The surface we are looking at belongs to a cyclophilin TM1367-like domain-containing protein. Its strands present a cluster of aromatic side chains with charged residues close by, and the surrounding loops add proline, valine and alanine. A helical minibinder of 69 residues covers this patch.

Here is the target: MGTLVLIFESVGEVEVELSGKNPKTVEAIIRATPFESRVNLWGDEIYFRTPVKVPQEVGEEVVELGAVAYWPPGDALCVFFGPTPVSRPGEIRPASPVNVIGRVKGDLERLRKVKQGERVRVEYRP

And here is the starting binder: SFIEELRRAGRRAGTAEEVLEVLRELPRERLEHELSDEEIKEIRSLLQELVELRRREEEEAERRRRRRQ

The two are predicted to dock like this:
């Protein structure tokens, strides 16, 4: 399984180690690459719309630090680098259940420099 | 609009939990059309507002219990 790469204007390339948890979602995202979008911020979550339309697969209401997931209501990819506005203490909680597709490789702190509205490009590298 | 109706319902006592439940289930049962980027931002803003309202209500109830001691 290759690597999904998120390319942010502000910080450059962020690699995602893909997981096997939601294989239909992962396949759909890979097939849609490359694509571009615009960043939105919500607490310590980056999210952006994708051209992917798939339903909830193995939905999770709480995710691990560094999780990358697909959020069906907004057709969005989400990157979680800390709590969201709806998180309880000690947890990271998406707006509603998400299909986790992977985890950010390496240091998460540079994600804090990503800016609202900047461009992001998503690529798959086999 | 649907989002404005949910916002009004969520500010009434006893309905905030119900509105949060509807928003948590939104993708499966209410979306017959693609949400706009602005609608997504409104939904996430509403979720944040409702969670904060619930926290304030819990803090107020705790303060009342302490005064009875």
């Amino acid at each position: 399984m290759g690597t999904l790469v998120l390319i942010f204007e502000s910080v450059g390339e962020v690699e995602v180690e893909l997981s096997g948890k939601n294989p239909k979602t992962v396949e759909a995202i890979i097939r849609a690459t490359p694509f571009e979008s615009r960043v939105n911020l919500w607490g310590d979550e980056i999210y952006f719309r994708t051209p992917v339309k798939v339903p909830q697969e193995v939905g999770e209401e709480v995710v691990e630090l560094g999780a990358v997931a697909y959020w069906p209501p907004g057709d969005a990819l989400c990157v979680f680098f800390g709590p969201t506005p709806v998180s309880r203490p000690g947890e990271i909680r998406p707006a509603s259940p998400v299909n986790v597709i992977g985890r950010v490789k390496g240091d998460l702190e540079r994600l804090r420099k990503v800016k609202q509205g900047e461009r992001v490009r998503v690529e798959y590298r086999p | 609009s649907f989002i404005e109706e949910l916002r009004r319902a969520g500010r009434r006592a006893g309905t905030a939990e119900e509105v949060l439940e509807v928003l948590r289930e939104l993708p499966r049962e209410r979306l017959e059309h693609e949400l706009s980027d602005e609608e997504i931002k409104e939904i996430r803003s509403l979720l944040q507002e409702l969670v904060e309202l619930r926290r304030r209500e819990e803090e107020e109830a705790e303060r009342r219990r302490r005064r009875r001691q």

Every structure and binding outcome here is computed, not measured.

The binder lays its third helix across the patch, with I40 and R44 on the aromatic cluster and D37 paired with target R49. Its second helix and the following loop meet target P73. We compare each mutant with the reference, meaning the best design so far, beginning with this one. Substitutions are always in the binder.

## Mutant 1

We begin with P27->L, R44->F and R55->W. Binder P27 rests on target P73, and R55 has no regular partner. R44 lies against target W42, Y47, W71 and A95, with a backbone hydrogen bond to W42 and a salt bridge to E45.

For this mutant, binding to the target probably deteriorates sharply. No reliable pose emerges, so we cannot inspect new contacts. Phenylalanine cannot keep the salt bridge, but any of the substitutions could be responsible.

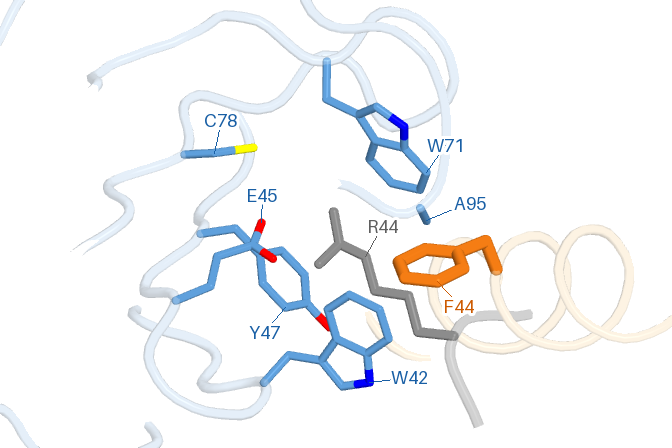
R44->F beside target W42, E45, Y47 and W71, with the old side chain gray, the new one orange and target residues blue. Each close-up shows one of several predicted models, with close polar atoms joined by dashes; a bond that most other predictions lack is treated as absent in the text.

## Mutant 2

Now P27->L and R44->F, facing target P73 and the aromatic cluster respectively, come with G14->R, at a loop position with no lasting contact. With the reference as the baseline, the trio greatly lowers predicted affinity. The binder's placement is again uncertain, which leaves the cause open.

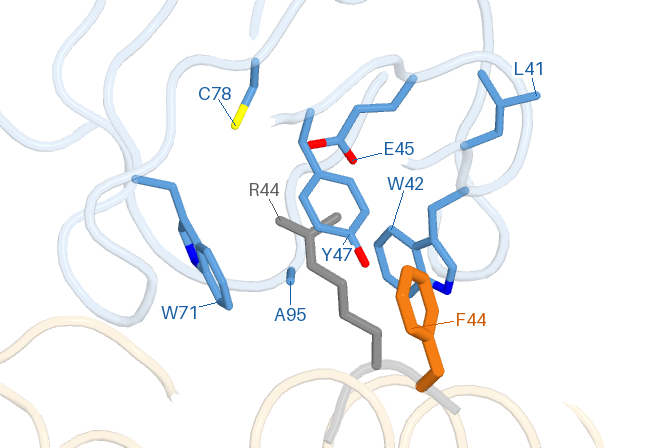
R44->F, overlaid on the reference pose, near target W42, E45, Y47 and W71.

## Mutant 3

The change here is S36->D with I40->N. Binder S36 only grazes target R49, whereas I40 nestles against target Y47, W71 and G74. The expected effect is a much looser hold, and no trustworthy pose appears. A polar amide is plausibly a poor replacement for isoleucine against aromatic rings, although the aspartate may contribute.

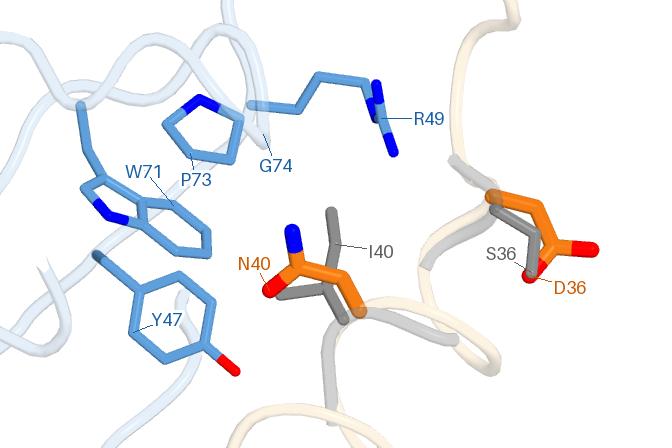
I40->N and S36->D, overlaid on the reference pose, near target Y47, R49, W71 and G74.

## Mutant 4

Next come L20->F, L23->Y and R44->F. In the binder's second helix, L20 has no consistent contact and L23 just brushes target S96, while R44 covers the aromatic cluster. Introduced into this binder, the set is a major setback for predicted binding. Larger rings may crowd one another, but we have no dependable pose to check.

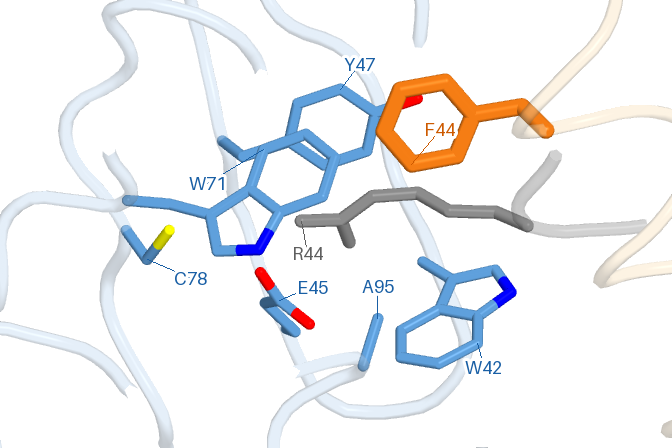
R44->F among target W42, E45, Y47, W71 and A95.

## Mutant 5

This mutant combines P27->L, L31->E and R44->F. Binder P27 and L31 both lean on target P73, and R44 spans the aromatic cluster to reach target E45. Predicted binding comes out stronger than for the reference, so we carry all three substitutions forward.

Binder F44 keeps the packing on target W42, Y47, W71 and A95 and the backbone hydrogen bond, without the salt bridge. L27 stays on target P73, while E31 lets go. The second helix also engages: binder L20, L23 and R24 now meet target V86, A95 and P97, respectively.

A phenyl ring plausibly suits this aromatic surface. But remember that mutants 1 and 2 also carry L27 and F44. The difference may lie in E31, or in leaving positions 14 and 55 alone, so the credit belongs to the combination.

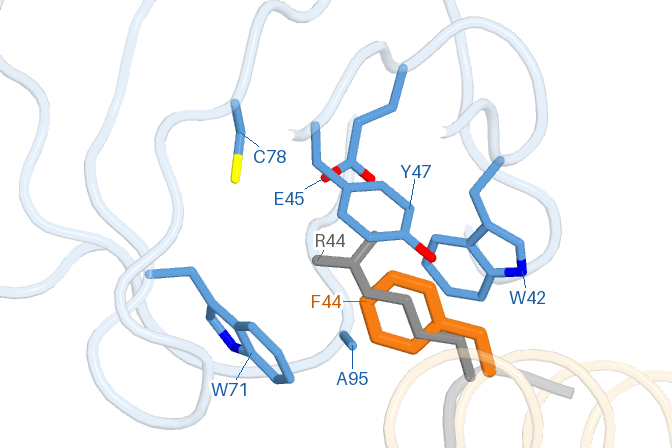
R44->F with target W42, E45, Y47, W71 and A95 around it.

## Mutant 6

On the new reference we try L47->W, Q48->L and R55->F. Binder L47 touches target W42, V86 and A95, and Q48 touches target P85. R55 now hydrogen bonds to the backbone of target V86 and S87, close to the like charge of target R88.

Computationally, this binder compares very unfavorably with the reference, and it finds no convincing pose. Tryptophan may be too large at 47, and phenylalanine at 55 cannot supply arginine's hydrogen bonds.

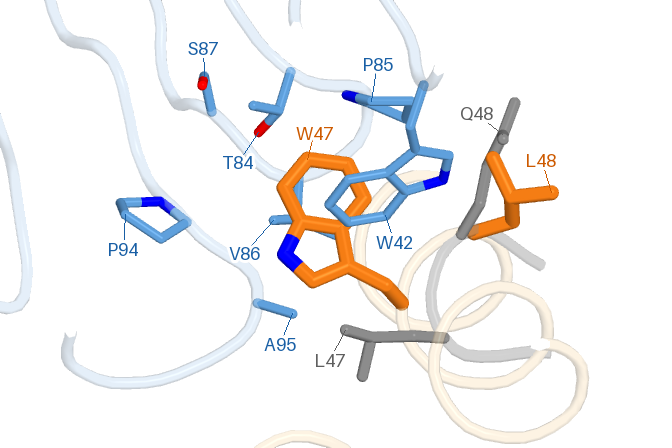
L47->W and Q48->L, overlaid on the reference pose, near target W42, P85, V86 and A95.

## Mutant 7

Take L47->F with V51->T. Both original side chains touch target V86, and the leucine also reaches target W42 and A95. For this pair, predicted binding deteriorates markedly.

The binder shifts. F47 lands on target W42, Y47, W71 and A95, the site that binder F44 holds in the reference, and T51 makes only glancing contacts. Despite new contacts elsewhere, binder L23 and R24 lose their packing, and L35 loses its backbone hydrogen bond to target R49. One reading is that a second ring competes for the aromatic site and pulls the helix out of register.

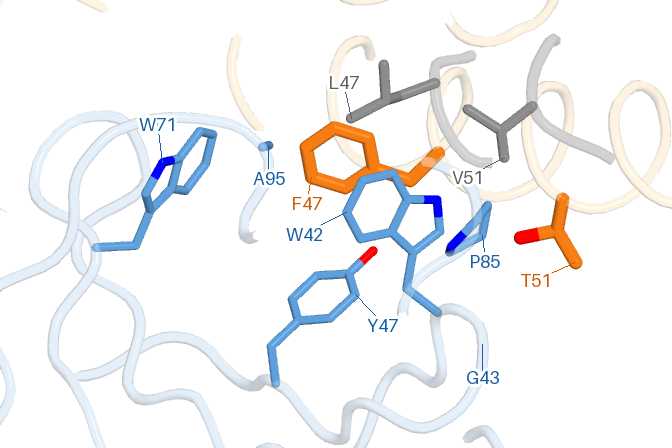
L47->F and V51->T, with the old binder overlaid on the new pose, near target W42, Y47, W71 and P85.

## Mutant 8

Here we have E17->R, L20->Q and R55->K. Binder E17 skims target R88, L20 sits on target V86, and R55 bonds to that loop's backbone. Against the reference baseline, the set lowers modelled affinity steeply, with no settled pose. Glutamine may weaken the nonpolar contact with valine, and the new arginine may repel target R88.

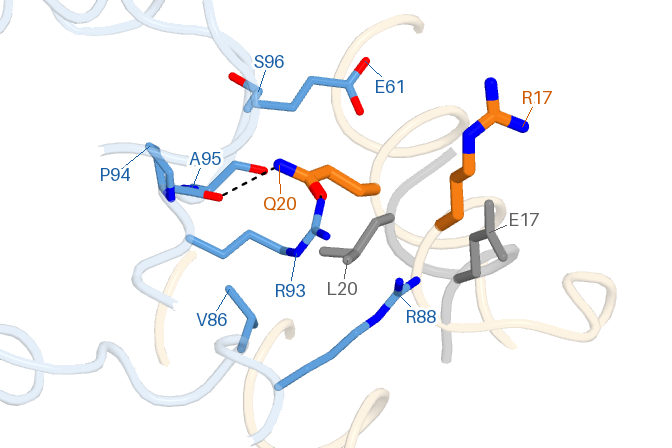
L20->Q and E17->R near target E61, V86, R88 and R93.

## Mutant 9

The change is S36->T, at the fringe of target R49, with F44->M, on the aromatic cluster. The predicted effect on the binder's hold? Much looser.

T36 remains marginal. M44 keeps target W42, Y47 and A95 but misses W71, and binder R55 gains a hydrogen bond to the backbone of target P85. The likelier culprit is methionine, whose flexible chain may cover the cluster less well than a flat ring.

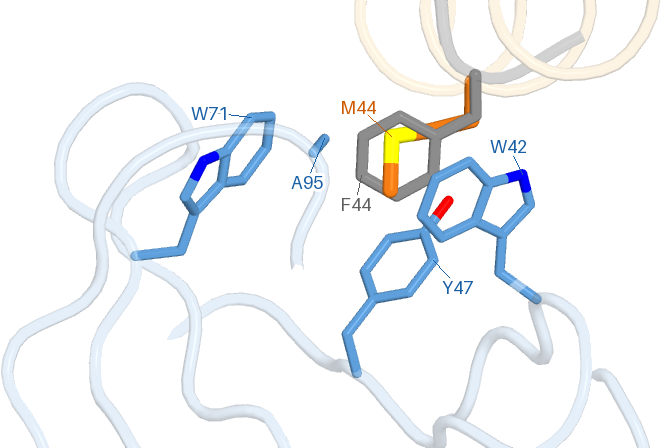
F44->M beside target W42, Y47, W71 and A95.

## Mutant 10

Now consider L20->R, F44->R and R55->W. Binder L20 and R55 both meet the target loop around V86, and F44 occupies the aromatic cluster. Introduced together, these are a severe setback for computed binding.

The pose moves. R44 recovers the salt bridge to target E45, W55 lies against target V86 and R88, and binder E58 pairs with that arginine. But R20 has no stable contact, and binder L23, R24 and L35 lose their packing. The loss of second-helix support may outweigh the new charge pairs.

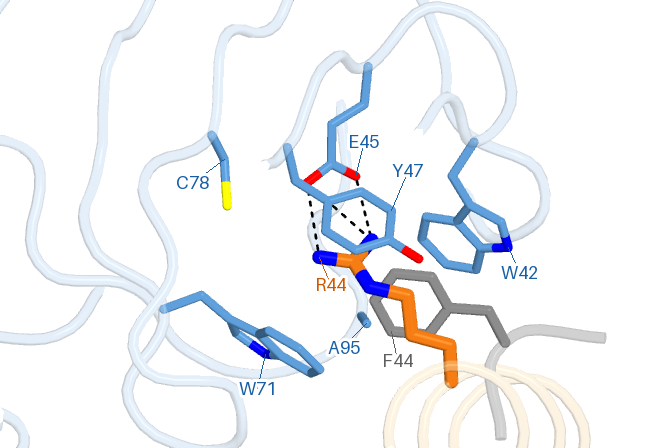
F44->R beside target W42, E45, Y47 and W71.

## Mutant 11

R24->K and D37->M both alter charged positions. Binder R24 pairs with target E61 and rests on target P97, while D37 pairs with target R49. Predicted binding comes out far weaker than for the reference, and the placement is unresolved. Losing the aspartate's salt bridge is a reasonable explanation, though lysine may also fail to reproduce arginine's contacts.

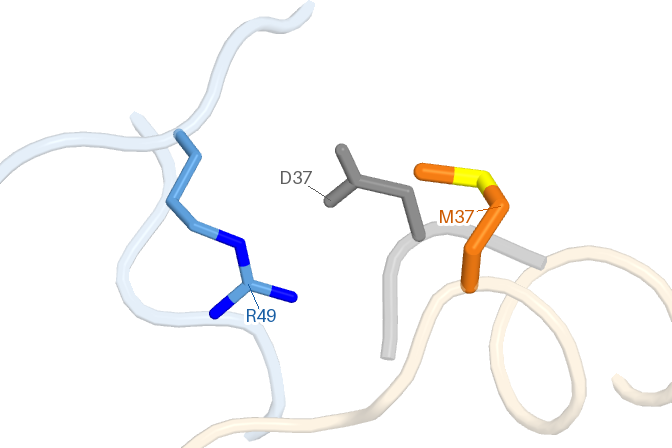
D37->M, overlaid on the reference pose, next to target R49.

## Mutant 12

Next are L23->P, D37->E and R55->Y. The old residues engage target A95, R49 and the backbone of V86 and S87, respectively. Computationally, this mutant binds less well than the reference.

P23 scarcely reaches target A95. E37 hydrogen bonds to target N40 and touches R49 without the salt bridge. Y55 bonds to the backbone of target V86 and lies against R88, which also pairs with binder E58. Meanwhile, binder L47 leaves target W42 and V86. Proline may disturb the second helix, and glutamate may be too long for the original charge pair.

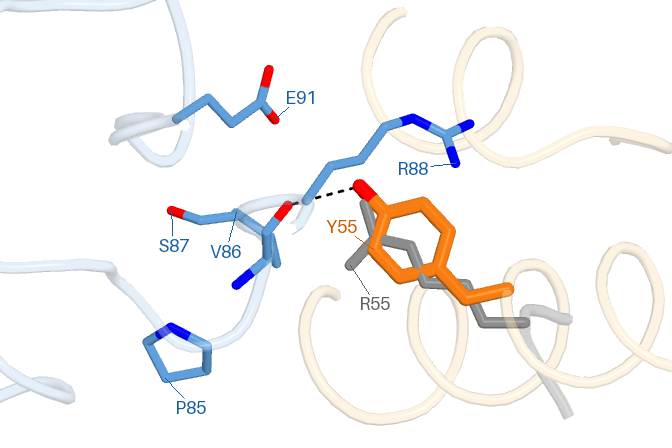
R55->Y beside target P85, V86, S87 and R88.

## Mutant 13

We turn to R24->I, D37->N and F44->L. Binder R24 and D37 form salt bridges to target E61 and R49, and F44 covers the aromatic cluster. For this mutant, binding is expected to deteriorate drastically. No clear pose results, but removing those charges and the ring together plausibly strips away too much support.

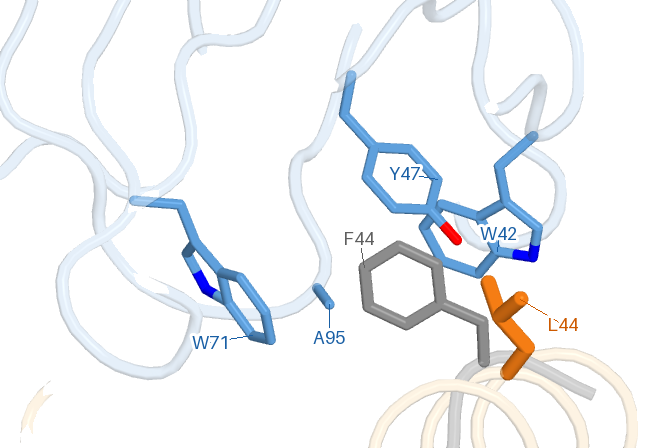
F44->L, overlaid on the reference pose, among target W42, Y47, W71 and A95.

## Mutant 14

In I40->D with Q48->M, the outgoing isoleucine touches target Y47, W71 and G74, and the glutamine touches target P85. Relative to the reference, the pair lowers predicted affinity substantially, leaving no credible pose. As in mutant 3, a polar group at 40 would face aromatic rings, and burying a charge there is probably costly. Neither mutant isolates that position, however.

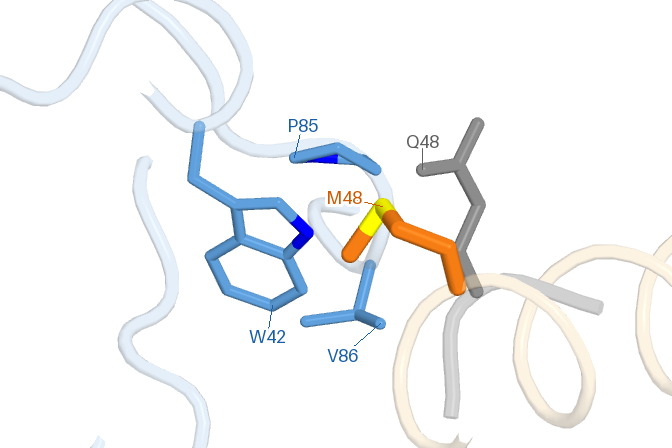
Q48->M, overlaid on the reference pose, near target W42, P85 and V86.

## Mutant 15

The change is L20->F with R55->W. Binder L20 rests on target V86, while R55 bonds to the backbone of target V86 and S87, near the positive charge of R88. The predicted effect is a tighter hold, and this mutant becomes the reference.

F20 keeps target V86 and adds R93. W55 spreads across target V86, S87 and R88, and binder E58 forms a salt bridge to that R88. There is a price at target W42, which loses its backbone hydrogen bond with binder F44 and its contact with binder L47.

Aromatic rings can lie favorably against arginine, and removing a positive charge near target R88 probably helps too. Both substitutions also occur in earlier losing combinations, so context seems to matter, and we cannot divide the credit.

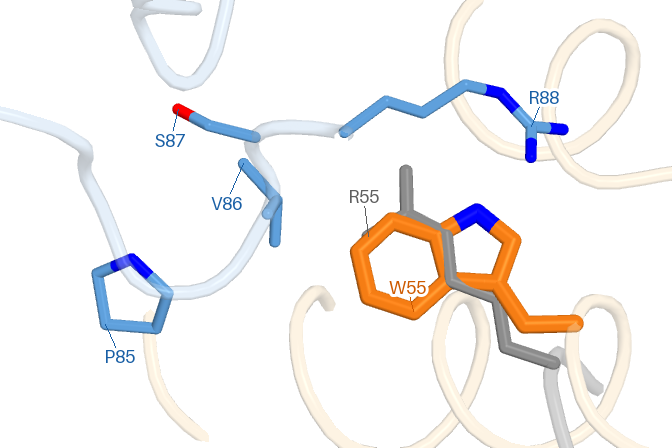
R55->W beside target P85, V86, S87 and R88.

## Mutant 16

Now we try I3->V, E21->R and K41->P. Binder I3 and E21 have no persistent contacts, and K41 only brushes target N40, Y47 and Q116. Introduced into this binder, the set is about neutral for predicted binding, and we keep the reference.

V3 and R21 stay off the target, P41 grazes target Y47, and binder H33 picks up target K53, V54 and P72. These peripheral positions seem tolerant, with proline perhaps accepted because it sits early in its helix.

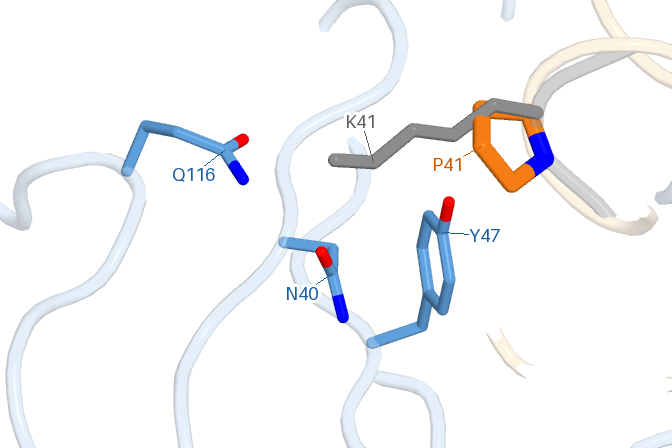
K41->P near target N40, Y47 and Q116.

## Mutant 17

Consider L23->I, L35->F and K41->R. Binder L23 sits on target A95. L35 rests on target P73 and has a backbone hydrogen bond to target R49, while K41 is peripheral. Modelled binding comes out much weaker than for the reference.

I23 loses its contact, and F35 keeps the hydrogen bond but leaves target P73. Binder W55 also slips off target V86 and S87. R41 gains a hydrogen bond to target N40, and L47 regains target W42, apparently too little compensation. Leucine's shape may matter at 23, at 35 or at both.

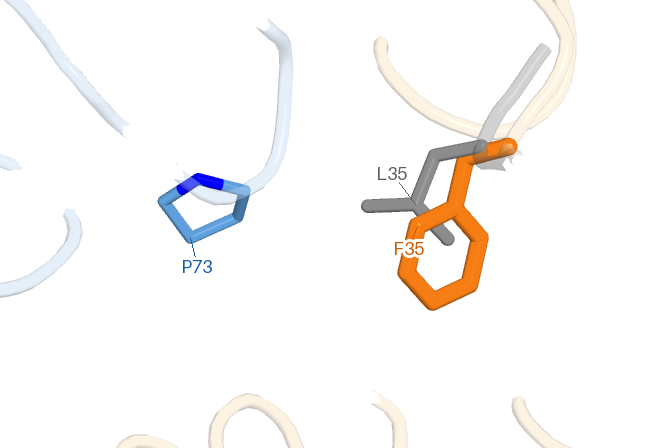
L35->F next to target P73.

## Mutant 18

Here S1->D alters the binder's first residue, which has no regular partner, and L23->Y replaces the leucine on target A95. Computationally, this binder compares very poorly with the reference. Its pose is uncertain, but tyrosine may be too bulky for the space beside that alanine.

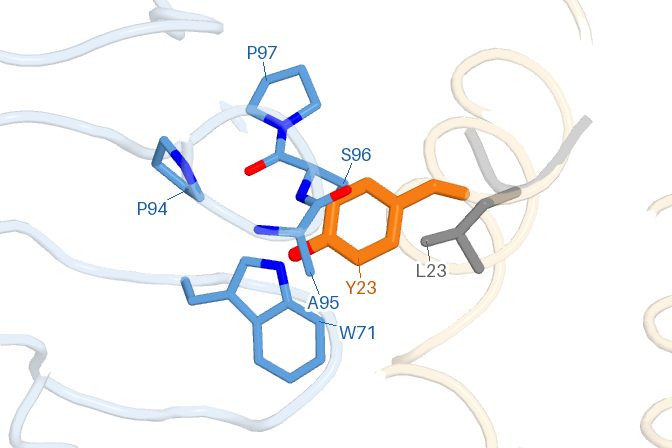
L23->Y, overlaid on the reference pose, near target W71, A95, S96 and P97.

## Mutant 19

This mutant pairs R11->E with L23->Y. Binder R11, in the first helix, makes no sustained contact, and L23 again starts on target A95. For this pair, predicted binding deteriorates sharply.

Neither new residue holds on to the target, and binder E58 loses its salt bridge to target R88. Mutants 18 and 19 share the tyrosine while their other substitutions lie outside the interface, which makes L23->Y the likely cause.

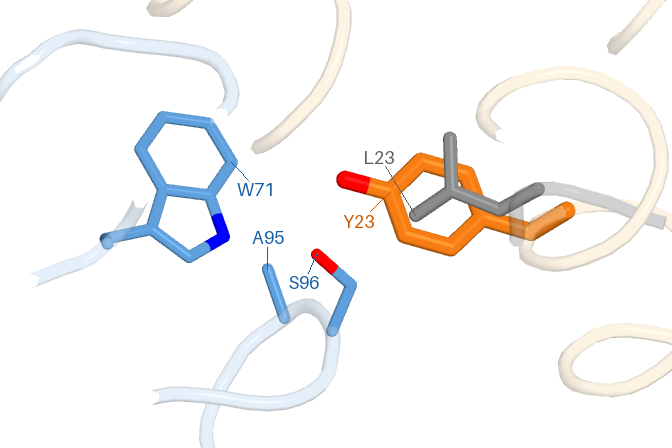
L23->Y near target W71, A95 and S96.

## What this target wants

The best design overall is mutant 15, which carries L20->F, P27->L, L31->E, R44->F and R55->W. It is predicted to bind far better than the starting binder, and its interface is modelled with confidence.

Its sequence is: SFIEELRRAGRRAGTAEEVFEVLRELLREREEHELSDEEIKEIFSLLQELVELRWREEEEAERRRRRRQ

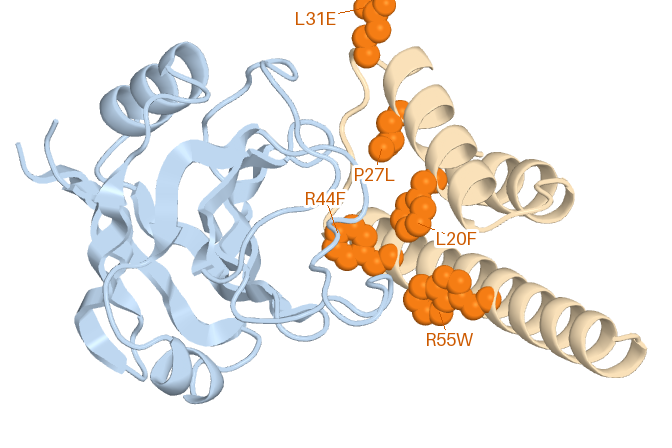
The whole final complex, with the target pale blue, the binder pale orange and the side chains that differ from the start as orange spheres.

The predictions favor a nonpolar centre on the binder's third helix: isoleucine at 40 against target Y47 and W71, and phenylalanine at 44 across target W42, Y47, W71 and A95. Further along, modestly sized L47 and V51 cover target V86, and Q48 meets target P85.

On one flank, they favor aromatic rings at binder positions 20 and 55, against target V86 and the arginines R93 and R88, with binder E58 supplying an opposite charge. On the other, they favor aspartate at 37 for target R49 and leucines at 27 and 35 for target P73, accompanied by glutamate at 31, off the interface. Leucine at 23 fits target A95, and every mutant that replaces it fares worse.

The predictions argue against polar residues at 20 or 40, large rings at 23 or 47, flexible replacements for the ring at 44, and giving up the salt bridge at 37. All of this is inferred from substitutions made in groups. What the target appears to want is aromatic packing at the centre and along its arginine-bearing loop, with the binder's second and third helices seated together.